Editing an antibody against a response regulator receiver protein

The target is a response regulator receiver protein from the archaeal family Methanoregulaceae. The site spans parts of several helices and nearby loops, mixing hydrophobic side chains with charged and polar ones.

Target sequence: MSGETILVVEDEGLIALHMTEVLERAGYRISGTVYSGERALRTLDTSPQPDLVLMDIGLAGSIDGIETAKKIRQRFIFPIIFLTAYSDEARIEKAKEVSSTGFLVKPVTEEDLITAIRRALDQPAGS

Starting antibody Fv: VH: QVQLVQSGAEVKKPGSSVKVSCKASGGTFSRSAIHWVRQAPGQGLEWIGRILLVLGDTNYNQKFKGRATITADKSTSTAYMELSSLRSEDTAVYYCARQQYRGKNLLHYWGQGTLVTVSS VL: QIQLTQSPSSLSASVGDRVTITCSASSSVSFIYWYQQKPGKAPKAWIYYTSNLESGVPSRFSGSGSGTDYTLTISSLQPEDFATYYCQQSSDGLYTFGGGTKVEIK

Predicted starting complex, target first:
């Protein structure tokens, strides 16, 4: 088990907690759980970078998930997986400009979350 | 295994342009960034710029503003750096270097270098 | 744009010596990276996140520092360590190299 690290950026506390529990059970390490794009950027500036960022596309605060990802891409190339609502087509189109890694539609099943992460990290199935 | 193979040495006149190629093999080209770094004879390393291959975004050292253009062709896994309005000070070895997404902003893989000589 | 100043620009040392190279940034950075370059060859990644050794780098190498002041130390210099060492940063989204420190045999 490689112990890849994931940064979770999600402003809904119960969703963030659930994803953290799922990811830790699957053998991933959570490098952080932050509730805003501003805090995500500060974490990336001051800590070793994660292997992947899992990010709500519609973050509350002064910058949303798309704006956060644009700033990330100025400096980093690790995969970003967006969490989105089914009806966020306009945000999805804007997000494609900053990432090709993928999207997960809420509510996310455990299987779909882990599959998307393994695919983004170039991991074989069942590892 | 990741390899970067650069085009051959060039001799150029002042005022002309040069375009150096960097062909990548191994690993996932589209999930990386290609940087260009030069080194004048007896001098240190100087970062020129980079291209992030997912969407083609570029960033440049301000010193090369308006003179350097970095591009890539995903179908051939090749990056290019073009430098215009050449001067004798541009005589250097030009390296391409590959940043992997797990590379922690470190440049792990380097090409062999391309000598560009600018002389009249 | 953040500038990195390395000191000294060159030094002569004997096998077994302790060598310290400094890298000073014009404004605060989060991390410094180090590269080793031997004549006629491309640089090799050496130290990342200020203090972490790349795979294959001997334990006699260490990195430290914070803010604007960083160091690379070789505790007991070996013949294969004679090279030029460069520091690098990317905290402002632009990559900057230091001027290099050439370590030569005395």
């Amino acid at each position: 088990m490689s112990g890849e690290t994931i940064l979770v950026v999600e402003d809904e506390g119960l969703i963030a907690l659930h994803m953290t529990e799922v990811l830790e059970r699957a053998g991933y390490r959570i490098s952080g759980t932050v509730y805003s794009g501003e805090r995500a950027l500060r974490t990336l500036d001051t800590s070793p970078q994660p292997d992947l960022v899992l990010m709500d596309i519609g973050l509350a605060g002064s910058i949303d998930g798309i704006e956060t990802a644009k700033k990330i891409r100025q400096r980093f190339i690790f995969p970003i997986i967006f969490l989105t609502a089914y009806s966020d087509e306009a945000r999805i189109e804007k997000a494609k400009e900053v990432s090709s890694t993928g999207f997960l539609v809420k509510p996310v099943t455990e299987e779909d979350l882990i599959t998307a992460i393994r695919r983004a990290l170039d991991q074989p199935a069942g590892s | 295994q990741v390899q970067l193979v650069q085009s051959g040495a060039e001799v150029k006149k002042p005022g002309s342009s040069v375009k150096v190629s960097c062909k990548a093999s191994g690993g996932t080209f589209s999930r990386s960034a290609i940087h260009w770094v030069r080194q004048a004879p007896g001098q240190g390393l100087e970062w020129i710029g980079r291209i992030l291959l997912v969407l083609g975004d570029t960033n440049y050292n301000q010193k090369f503003k308006g003179r350097a253009t970095i591009t890539a062709d995903k179908s051939t896994s090749t990056a290019y750096m073009e430098l215009s309005s050449l001067r004798s000070e541009d005589t250097a070895v030009y390296y391409c270097a590959r940043q992997q997404y797990r590379g922690k902003n470190l440049l792990h893989y380097w090409g062999q270098g391309t000598l560009v000589t600018v002389s009249s | 744009q953040i500038q990195l100043t390395q000191s000294p620009s060159s030094l002569s040392a004997s096998v077994g010596d302790r060598v310290t190279i400094t890298c000073s940034a014009s404004s605060s950075v989060s991390f410094i990276y180090w590269y080793q370059q031997k004549p006629g060859k491309a640089p090799k990644a050496w130290i990342y996140y200020t203090s972490n050794l790349e795979s294959g780098v001997p334990s006699r190498f260490s990195g430290s520092g914070s803010g604007t002041d960083y160091t690379l130390t070789i505790s007991s210099l070996q013949p294969e360590d004679f090279a030029t060492y460069y520091c690098q940063q990317s905290s402002d989204g632009l990559y900057t190299f230091g001027g290099g420190t050439k370590v030569e045999i005395k």

Every structure and outcome here is computed, and none comes from a binding experiment. Numbering runs sequentially along each chain, and antibody residues are marked heavy or light. Each mutant is built on and compared with the baseline, the best design so far.

What does heavy N105R do, replacing an asparagine that rests against target Phe76?

Result: A predicted loss. The mutant has no reliable pose, so the cause is uncertain, though a long, charged arginine may fit poorly beside the ring.

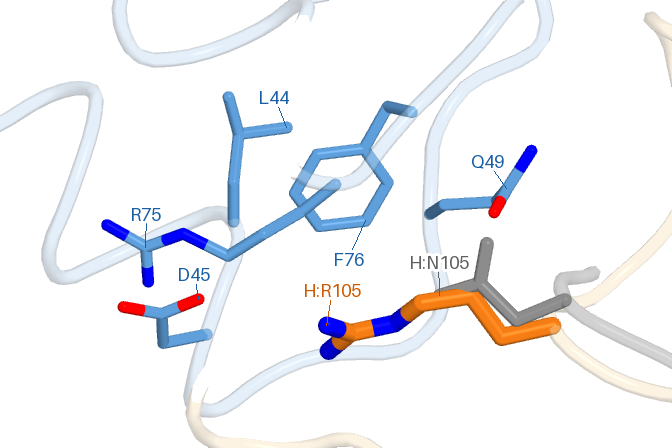
Heavy N105R near target Gln49 and Phe76, with the old side chain gray, the new one orange and target residues blue. Dashes in these pictures mark polar contacts in a single prediction; the text goes by what most predictions agree on, which may be fewer bonds.

Light Ser30 hydrogen-bonds to the backbone of target Asp45. How does S30K fare?

Result: It scores below the baseline. Lysine might seem a natural partner for aspartate, but the modelled complex is too uncertain to show why it does not help.

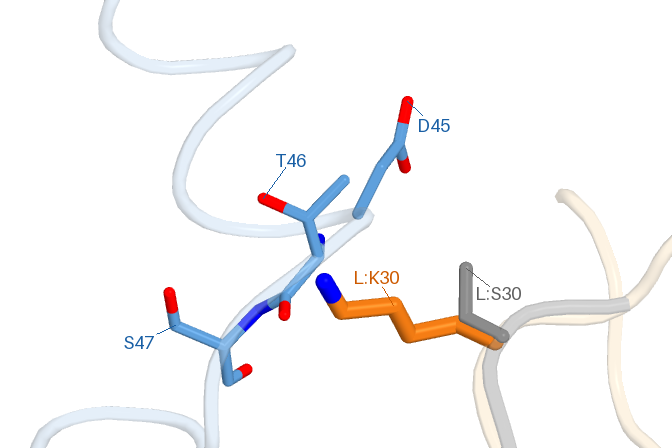
Light S30K laid onto the earlier design's pose, beside target Asp45, Thr46 and Ser47.

Heavy Gln99 lies against target Ile77. What happens with Q99L?

Result: Predicted affinity falls, and no dependable pose emerges. A hydrophobic neighbor is apparently not enough to make leucine suit this position.

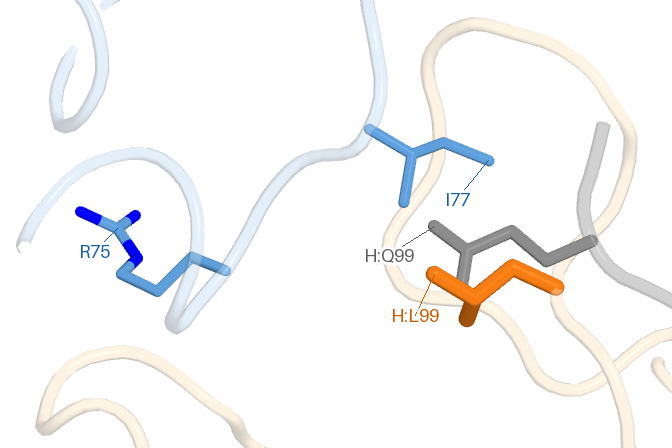
Heavy Q99L with target Arg75 and Ile77.

Heavy Tyr101 contacts target Ile77 and Pro79 and hydrogen-bonds to the backbone of target Leu121. What does Y101K change?

Result: The edit is expected to hurt. Its contacts cannot be assigned with confidence, but a flexible, charged chain is probably a poor substitute for a ring on this hydrophobic patch.

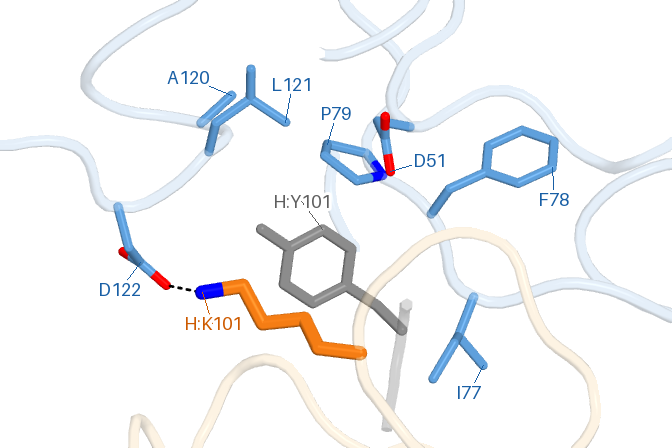
Heavy Y101K among target Ile77, Pro79 and Leu121.

Light Phe31 lies along target Thr46, Ser47 and Pro48. How does a different ring, F31H, compare?

Result: It is predicted to impair binding. The antibody's placement is uncertain, though the smaller, more polar histidine may cover this stretch less well.

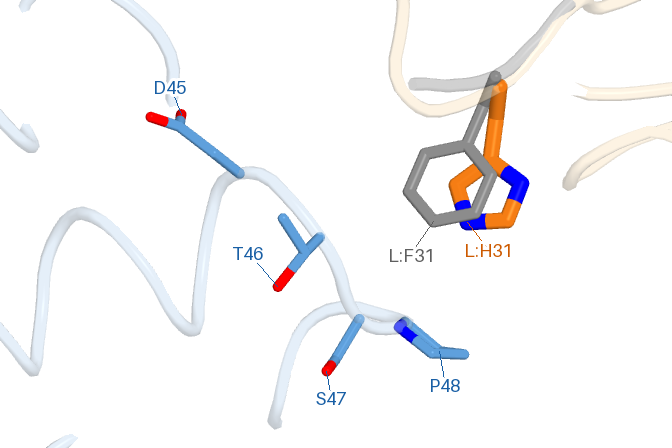
Light F31H overlaid on the earlier design's pose, with target Thr46, Ser47 and Pro48.

Heavy Leu55, in CDR-H2, sits against target Glu97 and Val98. What follows from L55S?

Result: A predicted gain, and this mutant becomes the baseline. Serine only grazes target Ser99, so new contacts do not explain the improvement. Removing bulk may let the loop settle more comfortably.

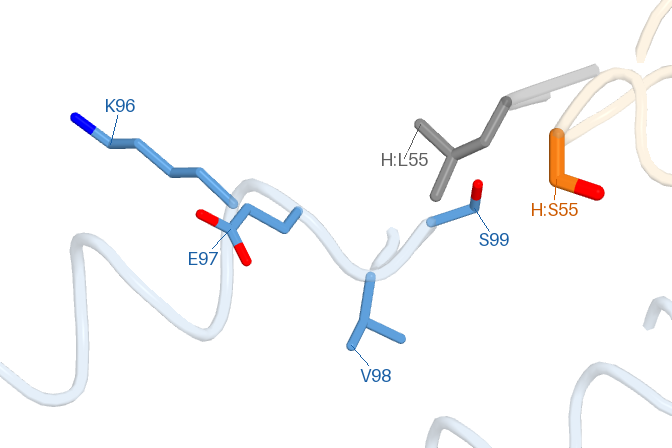
Heavy L55S beside target Glu97, Val98 and Ser99.

What about light S30G, which removes the side chain from a serine bonded to the backbone of target Asp45?

Result: Predicted binding is about unchanged, and the baseline keeps serine. Glycine merely brushes target Asp45. The hydrogen bond therefore seems dispensable, which suggests that lysine's earlier loss came from its size or charge.

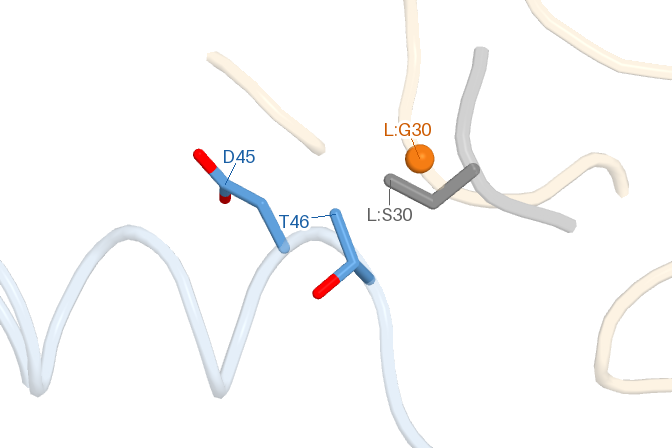
Light S30G next to target Asp45 and Thr46.

In the current baseline, heavy Tyr101 rests on target Ile77 and Pro79. What is the effect of Y101W?

Result: A large predicted gain, and the edit is carried forward. Tryptophan keeps both contacts and also packs against target Leu121. Elsewhere, heavy Leu52 reaches target Arg75, while heavy Ser55 meets target Arg73 and hydrogen-bonds to its backbone. The broader ring probably covers the hydrophobic patch better than tyrosine or lysine, and it may also help seat CDR-H2.

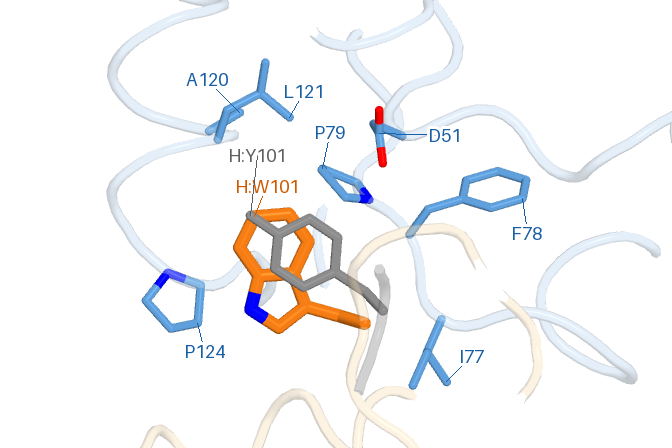
Heavy Y101W with target Ile77, Pro79 and Leu121.

Heavy Asp57 makes only glancing contact with target Arg73 and Gln74. Does D57S matter?

Result: Predicted affinity rises, and the edit joins the baseline. Serine makes just as little contact, but heavy Leu52 gains target Phe76 as a packing partner, and heavy Arg50 loses its hydrogen bond to the backbone of target Gln74. The benefit looks indirect, perhaps a shift in how the loop sits.

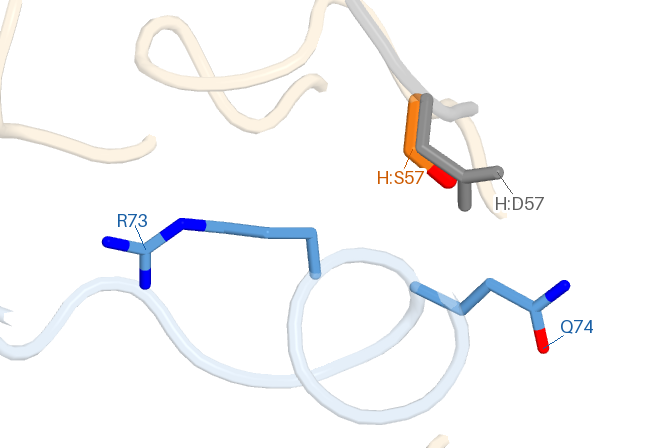
Heavy D57S near target Arg73 and Gln74.

Light Tyr49 leans on target Pro48 and hydrogen-bonds to the backbone of target Gln49. How does Y49D do?

Result: The mutant scores below the baseline. Aspartate holds no consistent contact with the target, probably because it is too short and polar to replace a ring against proline. Heavy Arg50 regains its bond to target Gln74, which does not make up the difference.

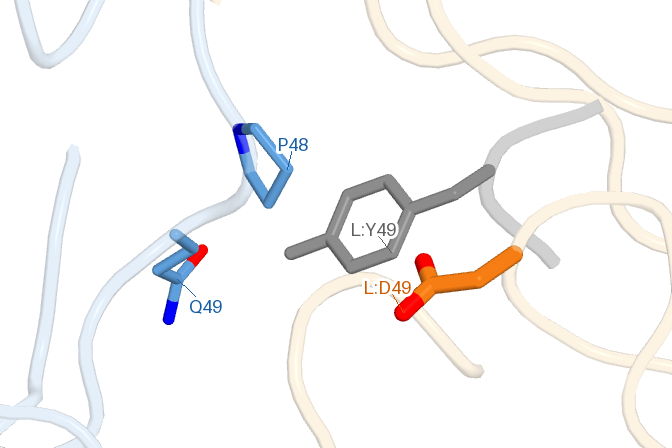
Light Y49D beside target Pro48 and Gln49.

Heavy Leu52 now nestles against target Arg75, Phe76 and Ile77. What comes of L52M?

Result: A predicted loss. Methionine touches the same residues, and the bond from heavy Arg50 to target Gln74 returns, so the contacts alone do not explain it. Branched leucine may simply fit better than a more flexible chain.

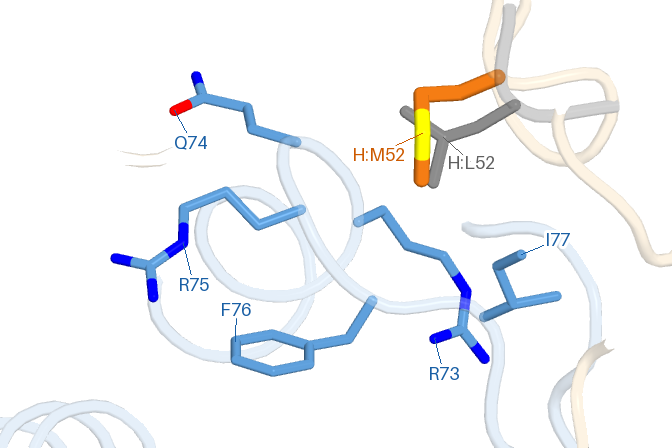
Heavy L52M against target Arg75, Phe76 and Ile77.

What if heavy L52Y puts a ring where leucine meets those same target residues?

Result: Predicted affinity falls sharply. Tyrosine hydrogen-bonds to the backbones of target Gln74 and Arg75 and packs against both and target Ile77, but contact with target Phe76 is gone. The added bonds likely cannot offset a poorer fit for the bulky ring.

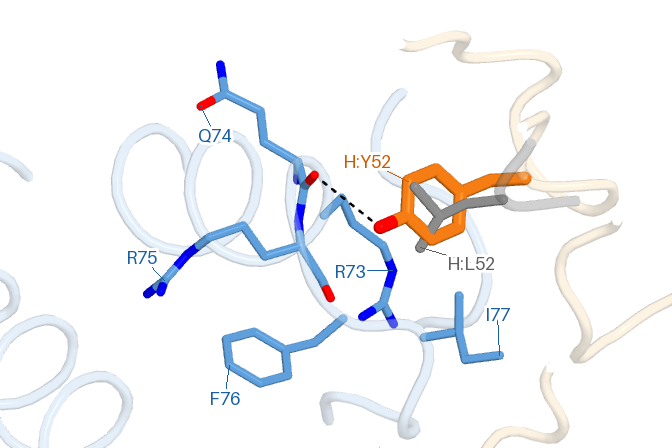
Heavy L52Y with target Gln74, Arg75, Phe76 and Ile77.

Heavy Ser55 touches target Arg73 and bonds to its backbone. How does S55W compare?

Result: It is expected to hurt badly, and no trustworthy pose is found. Tryptophan lacks serine's hydroxyl, and since leucine also scores below serine, limited room is a plausible cause.

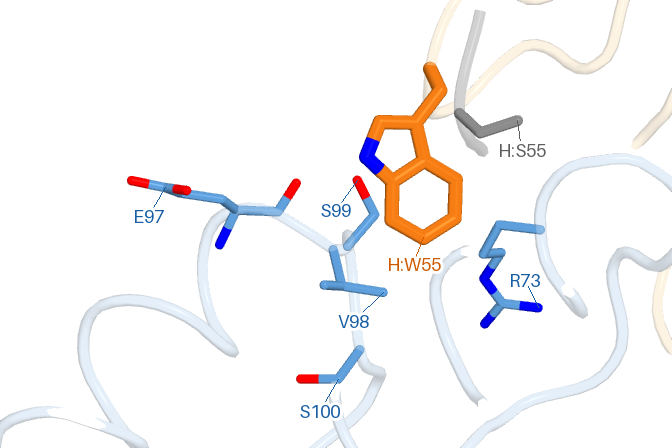
Heavy S55W placed on the earlier design's pose, near target Arg73, Val98 and Ser99.

Heavy Arg102 forms a salt bridge with target Glu4 and a hydrogen bond to the backbone of target Leu121. What does reversing its charge with R102E do?

Result: A large predicted loss. Both interactions disappear, leaving glutamate in faint contact with target Asp51. Heavy Gln99 also loses target Ile77, although heavy Arg50 recovers its bond to target Gln74. The target's acidic residues probably repel the new negative charge.

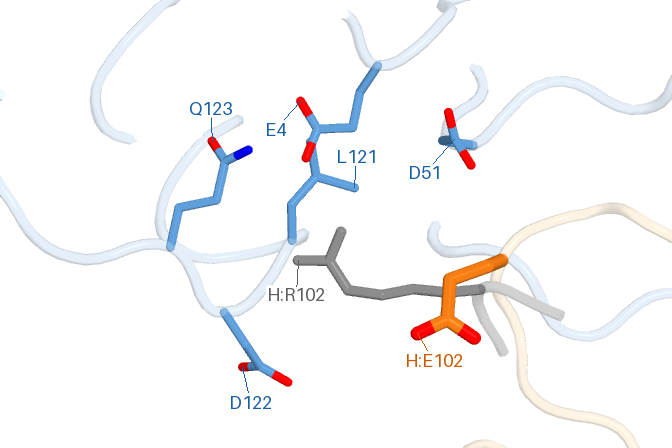
Heavy R102E among target Glu4, Asp51 and Leu121.

Heavy Arg31 hydrogen-bonds to the backbone of target Ala120. Where does R31F land?

Result: It scores below the baseline. Phenylalanine lies against target Ser100 and Gln123 instead, and heavy Gln99 parts from target Ile77. The new packing seems to be worth less than the interactions it replaces.

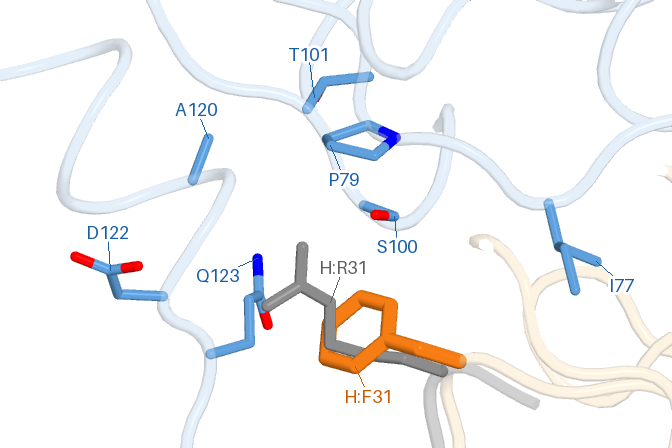
Heavy R31F with target Ser100, Ala120 and Gln123.

Heavy Ala33 only just reaches target Ile77. What happens when A33L lengthens it?

Result: The edit is predicted to impair binding severely. Leucine does pack against target Ile77, and heavy Arg50 bonds to target Gln74 again. However, heavy Gln99 loses target Ile77, and heavy Val54 and Ser55 stop packing against target Arg73. The extra bulk probably props its neighbors away from the surface.

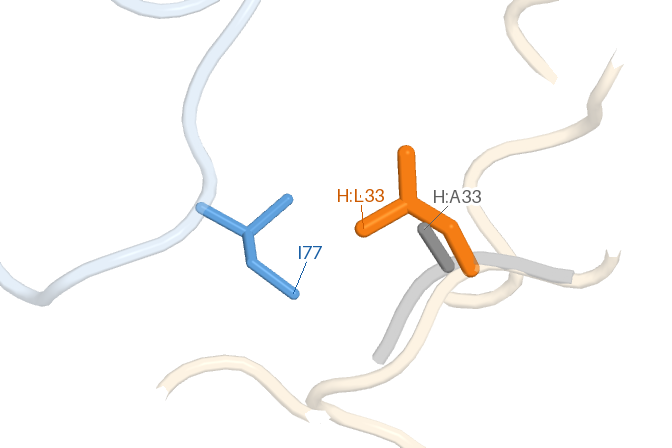
Heavy A33L beside target Ile77.

How does heavy L52W fare in place of the leucine lying against target Arg75, Phe76 and Ile77?

Result: It scores far below the baseline. The pose is too uncertain to interpret, but together with the tyrosine mutant, this suggests that large rings fit poorly here.

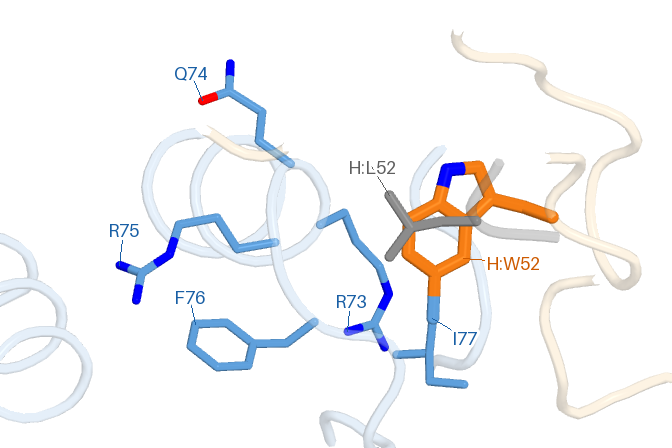
Heavy L52W near target Arg75, Phe76 and Ile77.

The best design overall carries heavy L55S, Y101W and D57S. Its predicted binding is far better than that of the start, and its interface is modelled with moderate confidence.

Final sequence: VH: QVQLVQSGAEVKKPGSSVKVSCKASGGTFSRSAIHWVRQAPGQGLEWIGRILLVSGSTNYNQKFKGRATITADKSTSTAYMELSSLRSEDTAVYYCARQQWRGKNLLHYWGQGTLVTVSS VL: QIQLTQSPSSLSASVGDRVTITCSASSSVSFIYWYQQKPGKAPKAWIYYTSNLESGVPSRFSGSGSGTDYTLTISSLQPEDFATYYCQQSSDGLYTFGGGTKVEIK

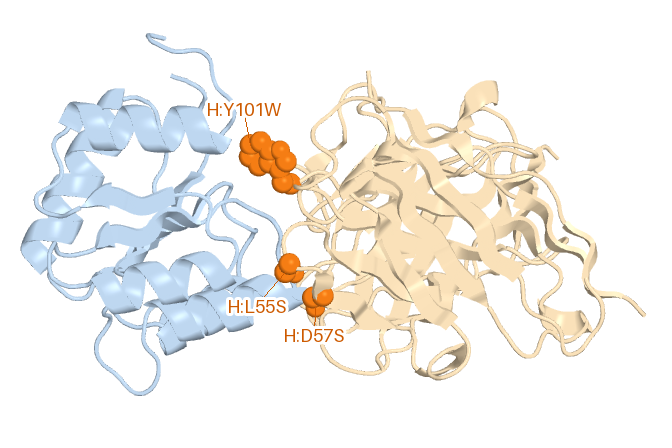
The whole final complex, with the target pale blue, the binder pale orange and the side chains that differ from the start as orange spheres.

The predictions favor an interface built around the hydrophobic patch of target Ile77, Pro79 and Leu121. A broad aromatic at heavy 101 suits it, with tryptophan well ahead of tyrosine, and lysine behind tyrosine. Beside it, heavy Arg102 supplies a positive partner for target Glu4. In CDR-H2, they favor modest size: leucine at heavy 52 against target Arg75, Phe76 and Ile77, and serines at heavy 55 and 57. Heavy Val54, never varied, also contacts target Arg73, Ile77 and Ser99.

Around this core, the predictions prefer the rings of light Phe31 and Tyr49 against target Pro48, while light 30 accepts serine or glycine. They also favor keeping heavy Arg31 for the backbone of target Ala120, heavy Gln99 beside target Ile77, and heavy Asn105, which hydrogen-bonds to target Gln49 in the final model. The changes expected to hurt most are added bulk at heavy 33 or 55, large rings at heavy 52 and a negative charge at heavy 102. Extra contacts are a poor guide on their own, since several mutants gain some and still lose predicted affinity.